Target, an NlpC/P60 family protein from Blattabacterium (possibly a single domain): MEYKKKYERIFFRKKRNHSYNKKNSFHNSIIEKAKDYMYTPYKYGGNTKNGIDCSAFIKKIFASHKISLPRITSNQAKKGYFVPKKSIEKGDLLFFATGASKRKINHVGMVIHVDTHNIFFIHASTSNGVTISPFYQKYWNNRFITARRILYSS

Starting nanobody, numbered sequentially along its chain: QVKLEESGGGLVQAGGSLRLSCAASERLSSLSVTAWFRQAPGAEREFVAVIIHLGDTTYYADSVKGRFTISRDNAKVTVYLQMNNLKREDTAVYFCAVVNYDSDSDRPPGKVYWGQGTQVTVSS

Here is the predicted structure of the unmutated complex.
């Protein structure tokens, strides 16, 4: 009787941890899919491993997990909910203005790592194709517009 | 200019181990990212592993997870790929690639530097 109650308490804690790990497993799975595209060449309007643009890349990796996102970057920036910079987590989308207009969102990436010193995101860059970049590099930090979190439940 | 020198490839029996090295010609910033890729004959280059130098955080392709380990030395100029329990499908030329970032630059992201590749052949 005592040992059964002890096992039930351990089982309940494992069940809670399992639910947390399932959510992390989902985000890790999207991130793993994103890494399959590492150094895919950039192509404006592209959507394949032969050439892909920033919003097509994000759309494609979320679609592999049954989450539909718009094709156009500025419309992607309206999905999910706003995330304050200090609250950015793995799987969040980061939106940038890299063109002549400092207000026009034209670039997107997905956070793959957060620590106390930097945030790293994966994105289809024009210079290197799909690559991992540090958010707090001056170039990216100066062009950041907003962060969005797409639904936690897949 | 960062130059990369890969070494440690060769012929190994299935189930065996190899350790690949990627030595950089200069110390890289803590913002740098180093990845290993491989390309089998007639196949597209595929991602193997990546290490984010800041915090030594690692990620792996599903096909190698649990068998391969990417790491850095204390001098921070060499990145390793420890390959255990090798299989015939691991046969490929292995390339390291580095992006070295300058945190103060307000210029486009740094360039990718590639090594020359090192052959890994897994025999039956």
């Amino acid at each position: 009787m005592e040992y059964k109650k002890k096992y039930e308490r351990i089982f309940f804690r494992k069940k809670r941890n399992h639910s947390y790990n399932k959510k992390n497993s989902f985000h890790n799975s999207i991130i793993e899919k994103a890494k399959d595209y590492m150094y895919t060449p950039y192509k404006y309007g592209g959507n394949t491993k032969n050439g892909i643009d920033c919003s097509a890349f994000i759309k494609k990796i979320f679609a592999s997990h049954k989450i539909s996102l718009p094709r156009i970057t500025s419309n992607q920036a309206k999905k999910g909910y706003f995330v304050p910079k200090k609250s950015i987590e793995k799987g969040d989308l980061l939106f940038f203005a890299t063109g002549a207009s400092k207000r026009k969102i034209n670039h997107v990436g997905m956070v793959i790592h957060v620590d106390t010193h930097n945030i790293f995101f994966i994105h289809a860059s024009t210079s290197n194709g799909v690559t991992i970049s540090p958010f707090y590099q001056k170039y990216w930090n100066n062009r950041f517009i907003t962060a969005r979190r797409i639904l936690y439940s897949s | 200019q960062v130059k990369l020198e890969e070494s440690g490839g060769g012929l190994v029996q299935a189930g065996g181990s190899l350790r690949l090295s990627c030595a950089a010609s200069e110390r890289l910033s803590s913002l740098s990212v180093t990845a290993w890729f491989r390309q089998a004959p007639g196949a597209e280059r595929e991602f193997v592993a990546v290490i984010i130098h800041l915090g030594d955080t690692t990620y792996y392709a599903d096909s190698v997870k649990g068998r391969f380990t990417i790491s850095r030395d204390n001098a921070k100029v060499t990145v390793y790929l420890q390959m255990n329990n090798l299989k015939r499908e691991d046969t490929a030329v292995y390339f390291c690639a580095v992006v070295n970032y300058d945190s103060d630059s307000d210029r486009p992201p740094g360039k990718v530097y590639w090594g020359q590749g090192t052959q890994v052949t897994v025999s039956s």

The site had two main regions. The binder's CDR1 and CDR2 lay against target strands bearing His113, Phe120 and Ile132, while its framework covered target Lys35, Met38 and Tyr39. The binder's CDR3 reached from target Tyr39 and Asn128 to the stretch between Gln137 and Arg143. Every structure and outcome here was computed, and nothing was measured in an experiment.

## Round 1

The substitutions p.Tyr101Ile/p.Arg107Tyr changed CDR3. Binder Tyr101 had hydrogen-bonded to target Ser133 and the Ile132 backbone and packed against Ser133 and Pro134; binder Arg107 had only grazed target Gln137 and Tyr139.

The pair was predicted to destabilize the complex and was dropped. No reliable pose emerged, though losing the tyrosine's ring and hydroxyl was a plausible cause.

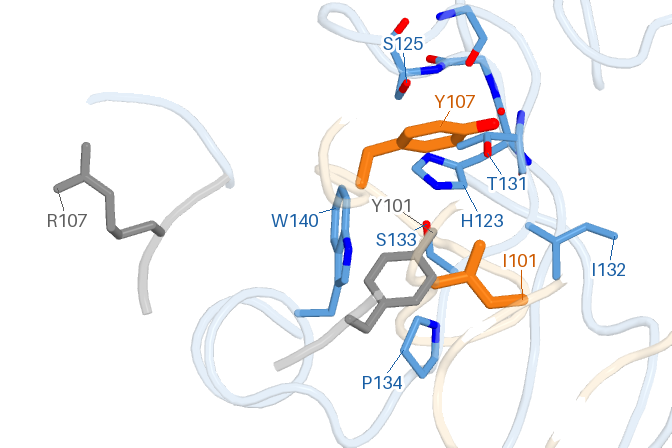
Substitutions p.Tyr101Ile/p.Arg107Tyr laid onto the earlier pose, with old side chains gray, new ones orange and target residues, including Ile132, Ser133 and Pro134, blue. Throughout, dashed lines are the polar contacts of just the one model drawn; only those that persist from model to model count as bonds in the text.

## Round 2

In p.Arg107Leu/p.Val112Gln, the lightly engaged binder Arg107 changed along with Val112, which had rested against target Tyr39 and Asn128.

A large destabilization was predicted, so the starting design stayed. The variant could not be placed with confidence. Polar glutamine may have suited the target's tyrosine ring poorly, but its effect was not isolated.

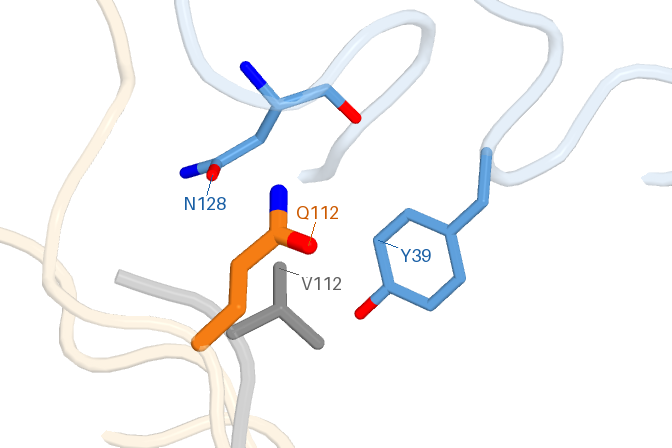
Substitution p.Val112Gln laid onto the earlier pose, with target Tyr39 and Asn128.

## Round 3

Next came p.Ile52Val/p.Asp106Leu/p.Pro108Leu. Binder Ile52 had packed against target His113 and Phe120, and binder Pro108 against target Tyr139. Binder Asp106 had touched target Lys138 and formed a salt bridge with Arg143.

These were predicted to destabilize the complex and were discarded. The pose was uncertain; a smaller side chain at 52 or the loss of proline's rigidity could have contributed.

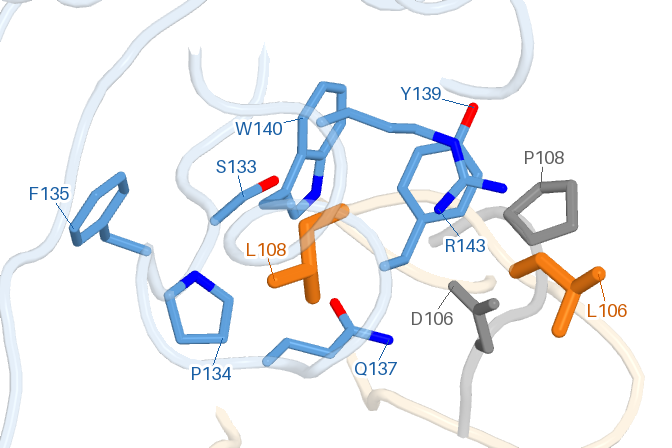
Substitutions p.Asp106Leu/p.Pro108Leu laid onto the earlier pose, with target Tyr139, Trp140 and Arg143.

## Round 4

This round tested p.Ser103Gly/p.Ser105Ile/p.Lys111Arg. Binder Ser103 and Ser105 had made backbone-to-backbone hydrogen bonds with target Lys138 and Tyr139, respectively, while binder Lys111 brushed target Asn128.

The complex was predicted to be less stable, and the variant was set aside. With no dependable pose, it could only be supposed that flexible glycine or bulky isoleucine had altered the loop's shape.

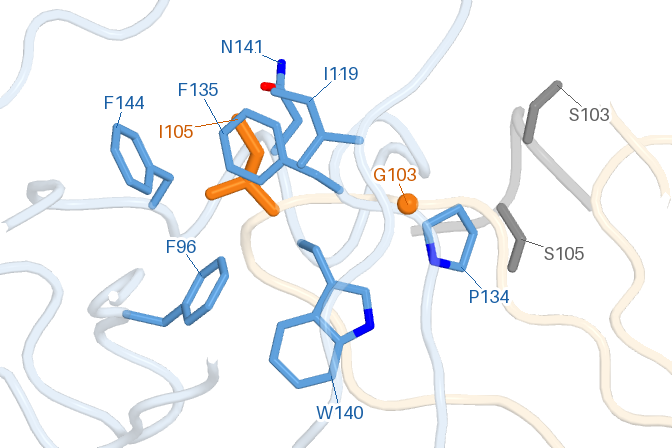
Substitutions p.Ser103Gly/p.Ser105Ile laid onto the earlier pose, with target Pro134, Phe135 and Trp140.

## Round 5

The set p.Thr57Phe/p.Val99Gln/p.Ser103Glu spanned CDR2 and CDR3. Binder Thr57 had contacted target His113, binder Val99 had contacted target Tyr39, and binder Ser103 had bonded to the target Lys138 backbone.

Together they were predicted to stabilize the complex, giving a new best design so far. Binder Phe57 stayed on target His113, binder Glu103 kept the backbone bond, and binder Gln99 gained a hydrogen bond to target Thr131. Binder Asp102 also gained a backbone bond to target Gln137. Glutamine's polar reach and phenylalanine's broad surface may both have helped.

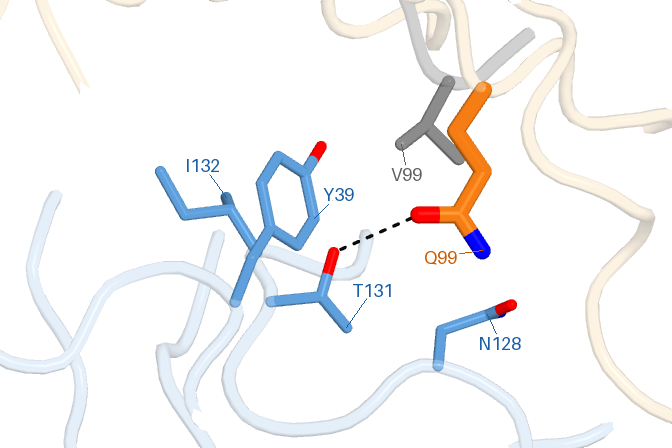
Substitution p.Val99Gln with target Tyr39, Asn128, Thr131 and Ile132.

## Round 6

Two tryptophans entered CDR3 through p.Ser105Trp/p.Arg107Trp. The backbone of binder Ser105 had bonded to target Gln137 and Tyr139, which binder Arg107 scarcely reached.

Prediction indicated a destabilized complex, and the round 5 design remained. Binder Trp105 kept the bond to target Gln137 but lost that to Tyr139, and binder Trp107 stayed peripheral. The rings apparently added bulk without useful packing.

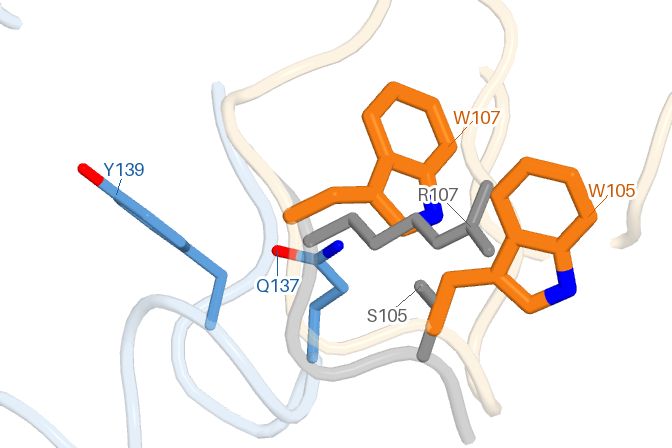
Substitutions p.Ser105Trp/p.Arg107Trp with target Gln137 and Tyr139.

## Round 7

The next variant carried p.Leu31Phe/p.Val33Ala/p.Pro109Glu. Binder Leu31 had lain against target Pro134 and Gln137, binder Val33 had skimmed target Ile132, and binder Pro109 had packed against target Tyr139 and Trp140.

It was predicted to destabilize the complex severely and was rejected. No trustworthy pose was obtained. Replacing a rigid, nonpolar ring with a charge beside the target's aromatics was one possible cause.

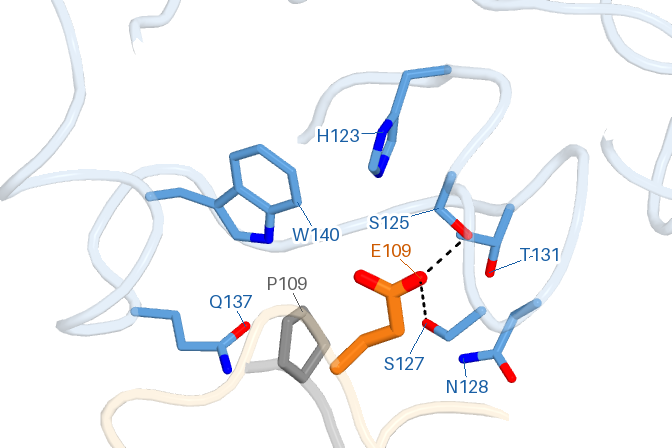
Substitution p.Pro109Glu with target Asn128, Gln137 and Trp140.

## Round 8

Before p.Leu54Lys/p.Asp102Thr, binder Leu54 had touched target Asn118, and the backbone of binder Asp102 had bonded to target Gln137.

Predicted stability was essentially unchanged, and neither substitution was kept. Binder Lys54 still met target Asn118, perhaps through its aliphatic stem. Binder Thr102 barely reached target Gln137, and binder Glu103 lost its backbone bond, suggesting that these bonds were dispensable.

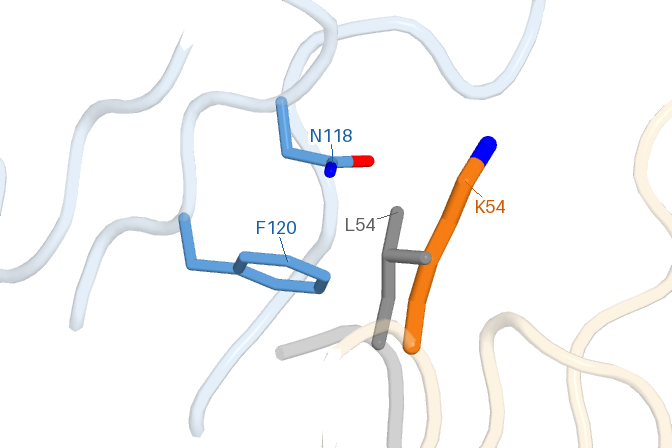
Substitution p.Leu54Lys with target Asn118 and Phe120.

## Round 9

Charged residues arrived with p.Ile52Lys/p.Tyr59Arg/p.Ser105Asp. Binder Ile52 had packed against target Phe120 and Ile132. Binder Tyr59 had contacted target Lys35 and Ile112, hydrogen-bonding to the latter's backbone, and binder Ser105 had bonded to target Gln137 and Tyr139.

The predicted destabilization was large, and the set was dropped. The pose was unresolved, but lysine probably suited the hydrophobic patch badly, and arginine may have been repelled by target Lys35.

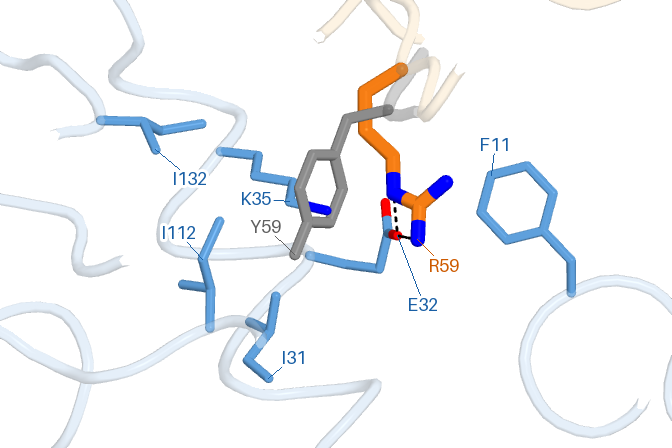
Substitution p.Tyr59Arg with target Glu32, Lys35 and Ile112.

## Round 10

In p.Phe57Tyr/p.Asp104Val, binder Phe57 had been resting on target His113, and binder Asp104 had been just within reach of target Lys138.

The pair was predicted neither to stabilize nor to destabilize the complex appreciably, and was not retained. Binder Tyr57 kept target His113 and added Asp115, while binder Val104 remained marginal. Binder residues 103 and 105 lost their bonds to the target backbone. Either aromatic ring seemed acceptable at 57.

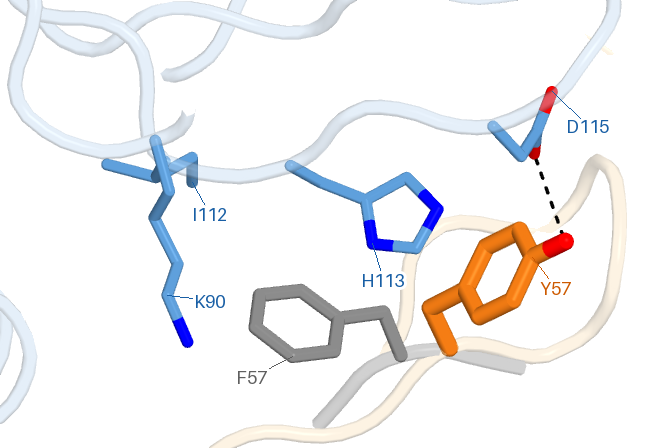
Substitution p.Phe57Tyr with target Ile112, His113 and Asp115.

## Round 11

The pair p.Val33Thr/p.Ile52Phe changed binder Val33, which had lightly touched target Ile132, and binder Ile52, which had packed against target Phe120 and Ile132.

It was predicted to destabilize the complex, leaving the round 5 design in place. Binder Thr33 made no lasting contact. Binder Phe52 kept both partners, but binder Val50 lost target Ile132 and binder Lys65 lost its salt bridge to target Glu32. The larger ring may have displaced its neighbors.

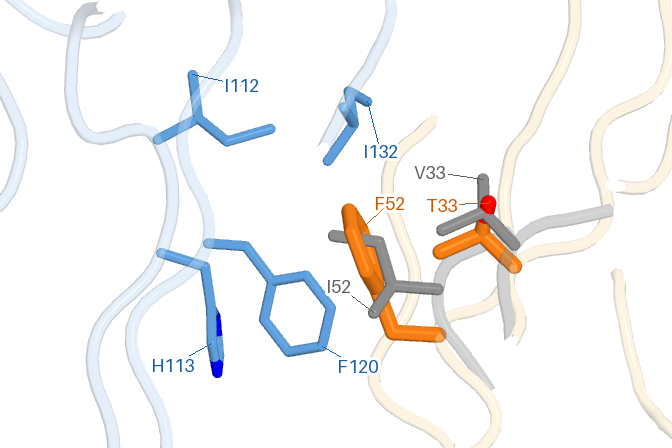
Substitutions p.Val33Thr/p.Ile52Phe with target His113, Phe120 and Ile132.

## Round 12

With p.Tyr59Val/p.Ser105Thr, the binder exchanged Tyr59, which had contacted target Lys35 and Ile112, and Ser105, whose backbone had bonded to target Gln137 and Tyr139.

A stabilized complex was predicted, and this became the best design so far. Binder Val59 only grazed target Lys35, while binder Thr105 kept just the bond to target Gln137. Binder Leu54 moved from target Asn118 to His117, and binder Val112 regained target Tyr39. The contacts did not readily explain the improvement.

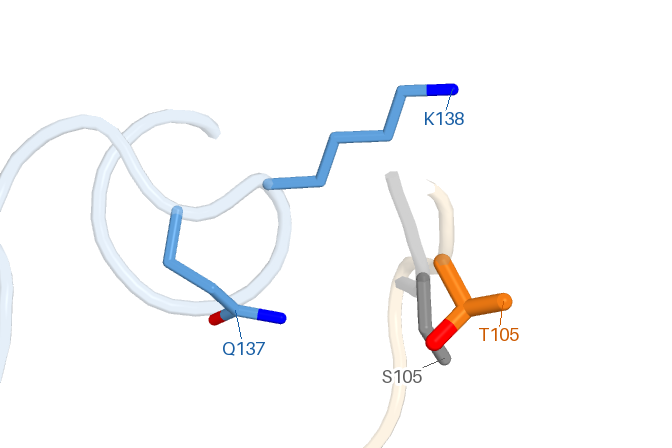
Substitution p.Ser105Thr with target Gln137 and Lys138.

## Round 13

CDR1 received p.Leu31Thr/p.Val33Ile. Binder Leu31 had packed against target Pro134 and Gln137, and binder Val33 against target Ile132.

These were predicted to destabilize the complex and were not carried forward. Binder Thr31 contacted target Phe120 instead. Binder Ile33 stayed on target Ile132, but binder Val50 lost that contact and binder Phe37 lost target Met38. The original sizes perhaps fitted this surface more closely.

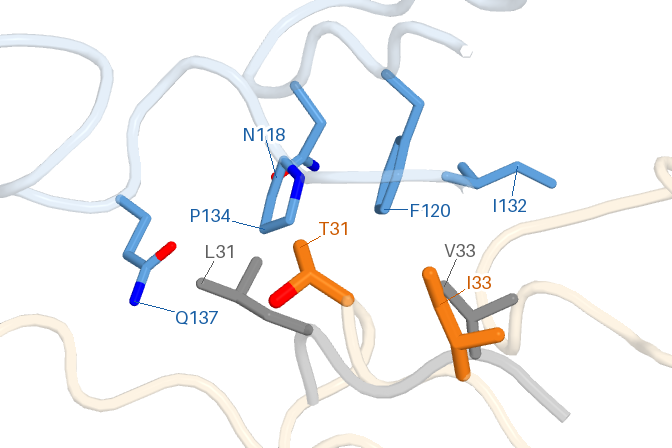
Substitutions p.Leu31Thr/p.Val33Ile with target Phe120, Ile132 and Pro134.

## Round 14

The substitutions were p.Leu54Ile/p.Asp106Thr/p.Arg107Glu. Binder Leu54 had contacted target His117 and Phe120. Binder Asp106 had touched target Lys138, hydrogen-bonded to Asn142 and formed a salt bridge with Arg143. Binder Arg107 had brushed target Gln137 and Tyr139.

The set was predicted to stabilize the complex greatly and became the best design so far. The pose shifted: binder Ile54 met target His113 and Phe120, binder Ala35 and Phe47 gained target Tyr39, and binder Val50 moved from target Ile132 to Met38. Binder Thr106 kept only target Lys138, and binder Glu107 barely met target Tyr139. Repacking may have outweighed the lost salt bridge, and glutamate may have suited this basic target, but no substitution was tested alone.

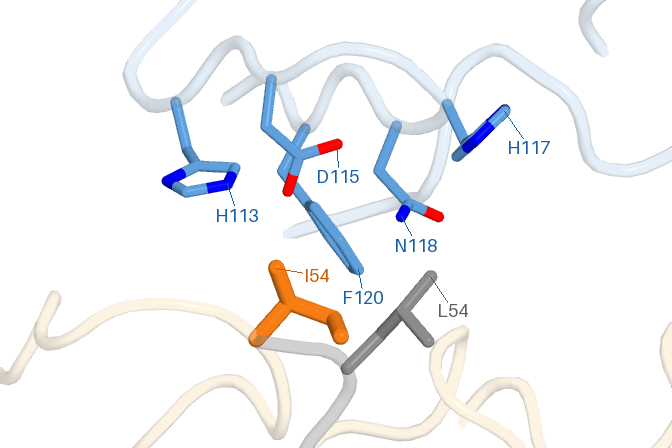
Substitution p.Leu54Ile with target His113, His117 and Phe120.

## Round 15

Next was p.Phe57Leu/p.Asn100Ile/p.Pro109Thr. Binder Phe57 had by now settled among target Ile31, Lys35, Ile112 and Ile132. Binder Asn100 had bonded to the target Ile132 backbone and touched Pro134, and binder Pro109 had lain against target Tyr139 and Trp140.

Strong destabilization was predicted, and the variant was discarded. Binder Leu57 retained only target Ile112, binder Ile100 had no persistent contact, and binder Thr109 turned to hydrogen-bond with target Asn128. Binder Tyr101 took over the contacts of Asn100, which apparently could not offset the lost packing.

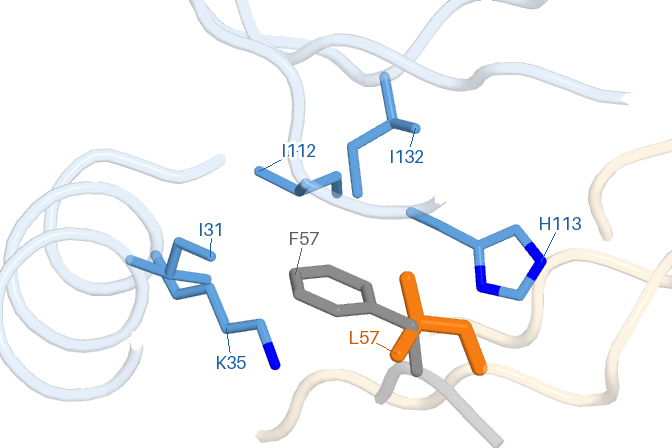
Substitution p.Phe57Leu with target Ile31, Lys35, Ile112 and Ile132.

## Round 16

In p.Ile52Asn/p.Thr105Gln/p.Glu107Tyr, binder Ile52 had been packed against target His113, Phe120 and Ile132. Binder Thr105 had touched target Gln137 and bonded to the backbone of Tyr139, a residue that binder Glu107 only skimmed.

The complex was predicted to be far less stable, so these were dropped. Binder Asn52 kept only target Phe120, binder Gln105 disengaged, and binder Asp56 came close to the like charge of target Asp115. Binder Tyr107 packed against target Tyr139, seemingly too little to compensate for a polar residue in the hydrophobic patch.

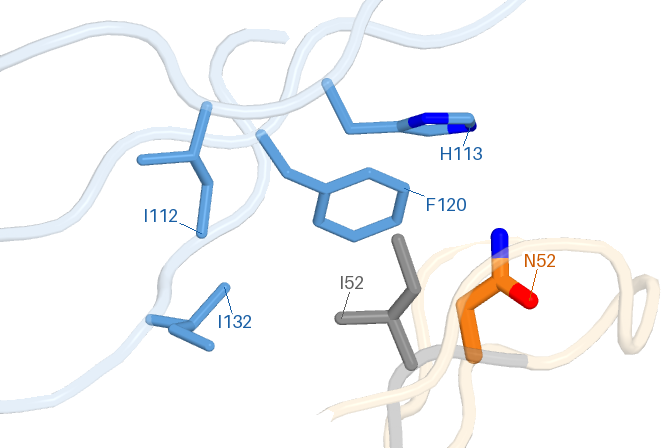
Substitution p.Ile52Asn with target His113, Phe120 and Ile132.

## The resulting design

The best design overall came from round 14 and combined the substitutions of rounds 5, 12 and 14: QVKLEESGGGLVQAGGSLRLSCAASERLSSLSVTAWFRQAPGAEREFVAVIIHIGDFTVYADSVKGRFTISRDNAKVTVYLQMNNLKREDTAVYFCAVQNYDEDTTEPPGKVYWGQGTQVTVSS

It was predicted to form a much more stable complex than the starting nanobody, with a confidently modelled interface.

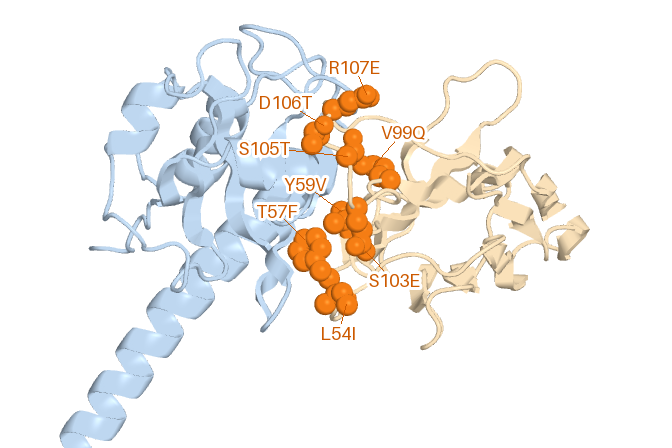
The whole final complex, with the target pale blue, the binder pale orange and side chains that differ from the start as orange spheres.

## What the predictions favored

Because substitutions always came in groups, preferences at single positions remained inferences. The predictions favored nonpolar cover for target His113, Phe120 and Ile132, supplied by binder Val33, Ile52 and Ile54, and an aromatic ring at binder 57 beside target Ile31, Lys35 and Ile112. Binder Ala35, Phe37, Phe47, Val50 and Val59 covered target Met38 and Tyr39, and binder Leu31 met target Pro134.

In CDR3, they favored amides at binder 99 and 100 for hydrogen bonds to target Thr131 and the Ile132 backbone, and prolines at binder 108 and 109 against target Tyr139 and Trp140. Compact threonines at binder 105 and 106 and acidic residues at 103, 104 and 107 appeared compatible with the region around target Lys138, which formed a salt bridge with binder Asp104.

The predictions argued against replacing binder Leu31, Val33, Ile52 or Pro109, against bulky or charged side chains at binder 105, and against large hydrophobic ones at 107. Every variant with such a change was predicted to destabilize the complex, whereas a hydrogen bond or salt bridge could be lost in a design that improved overall.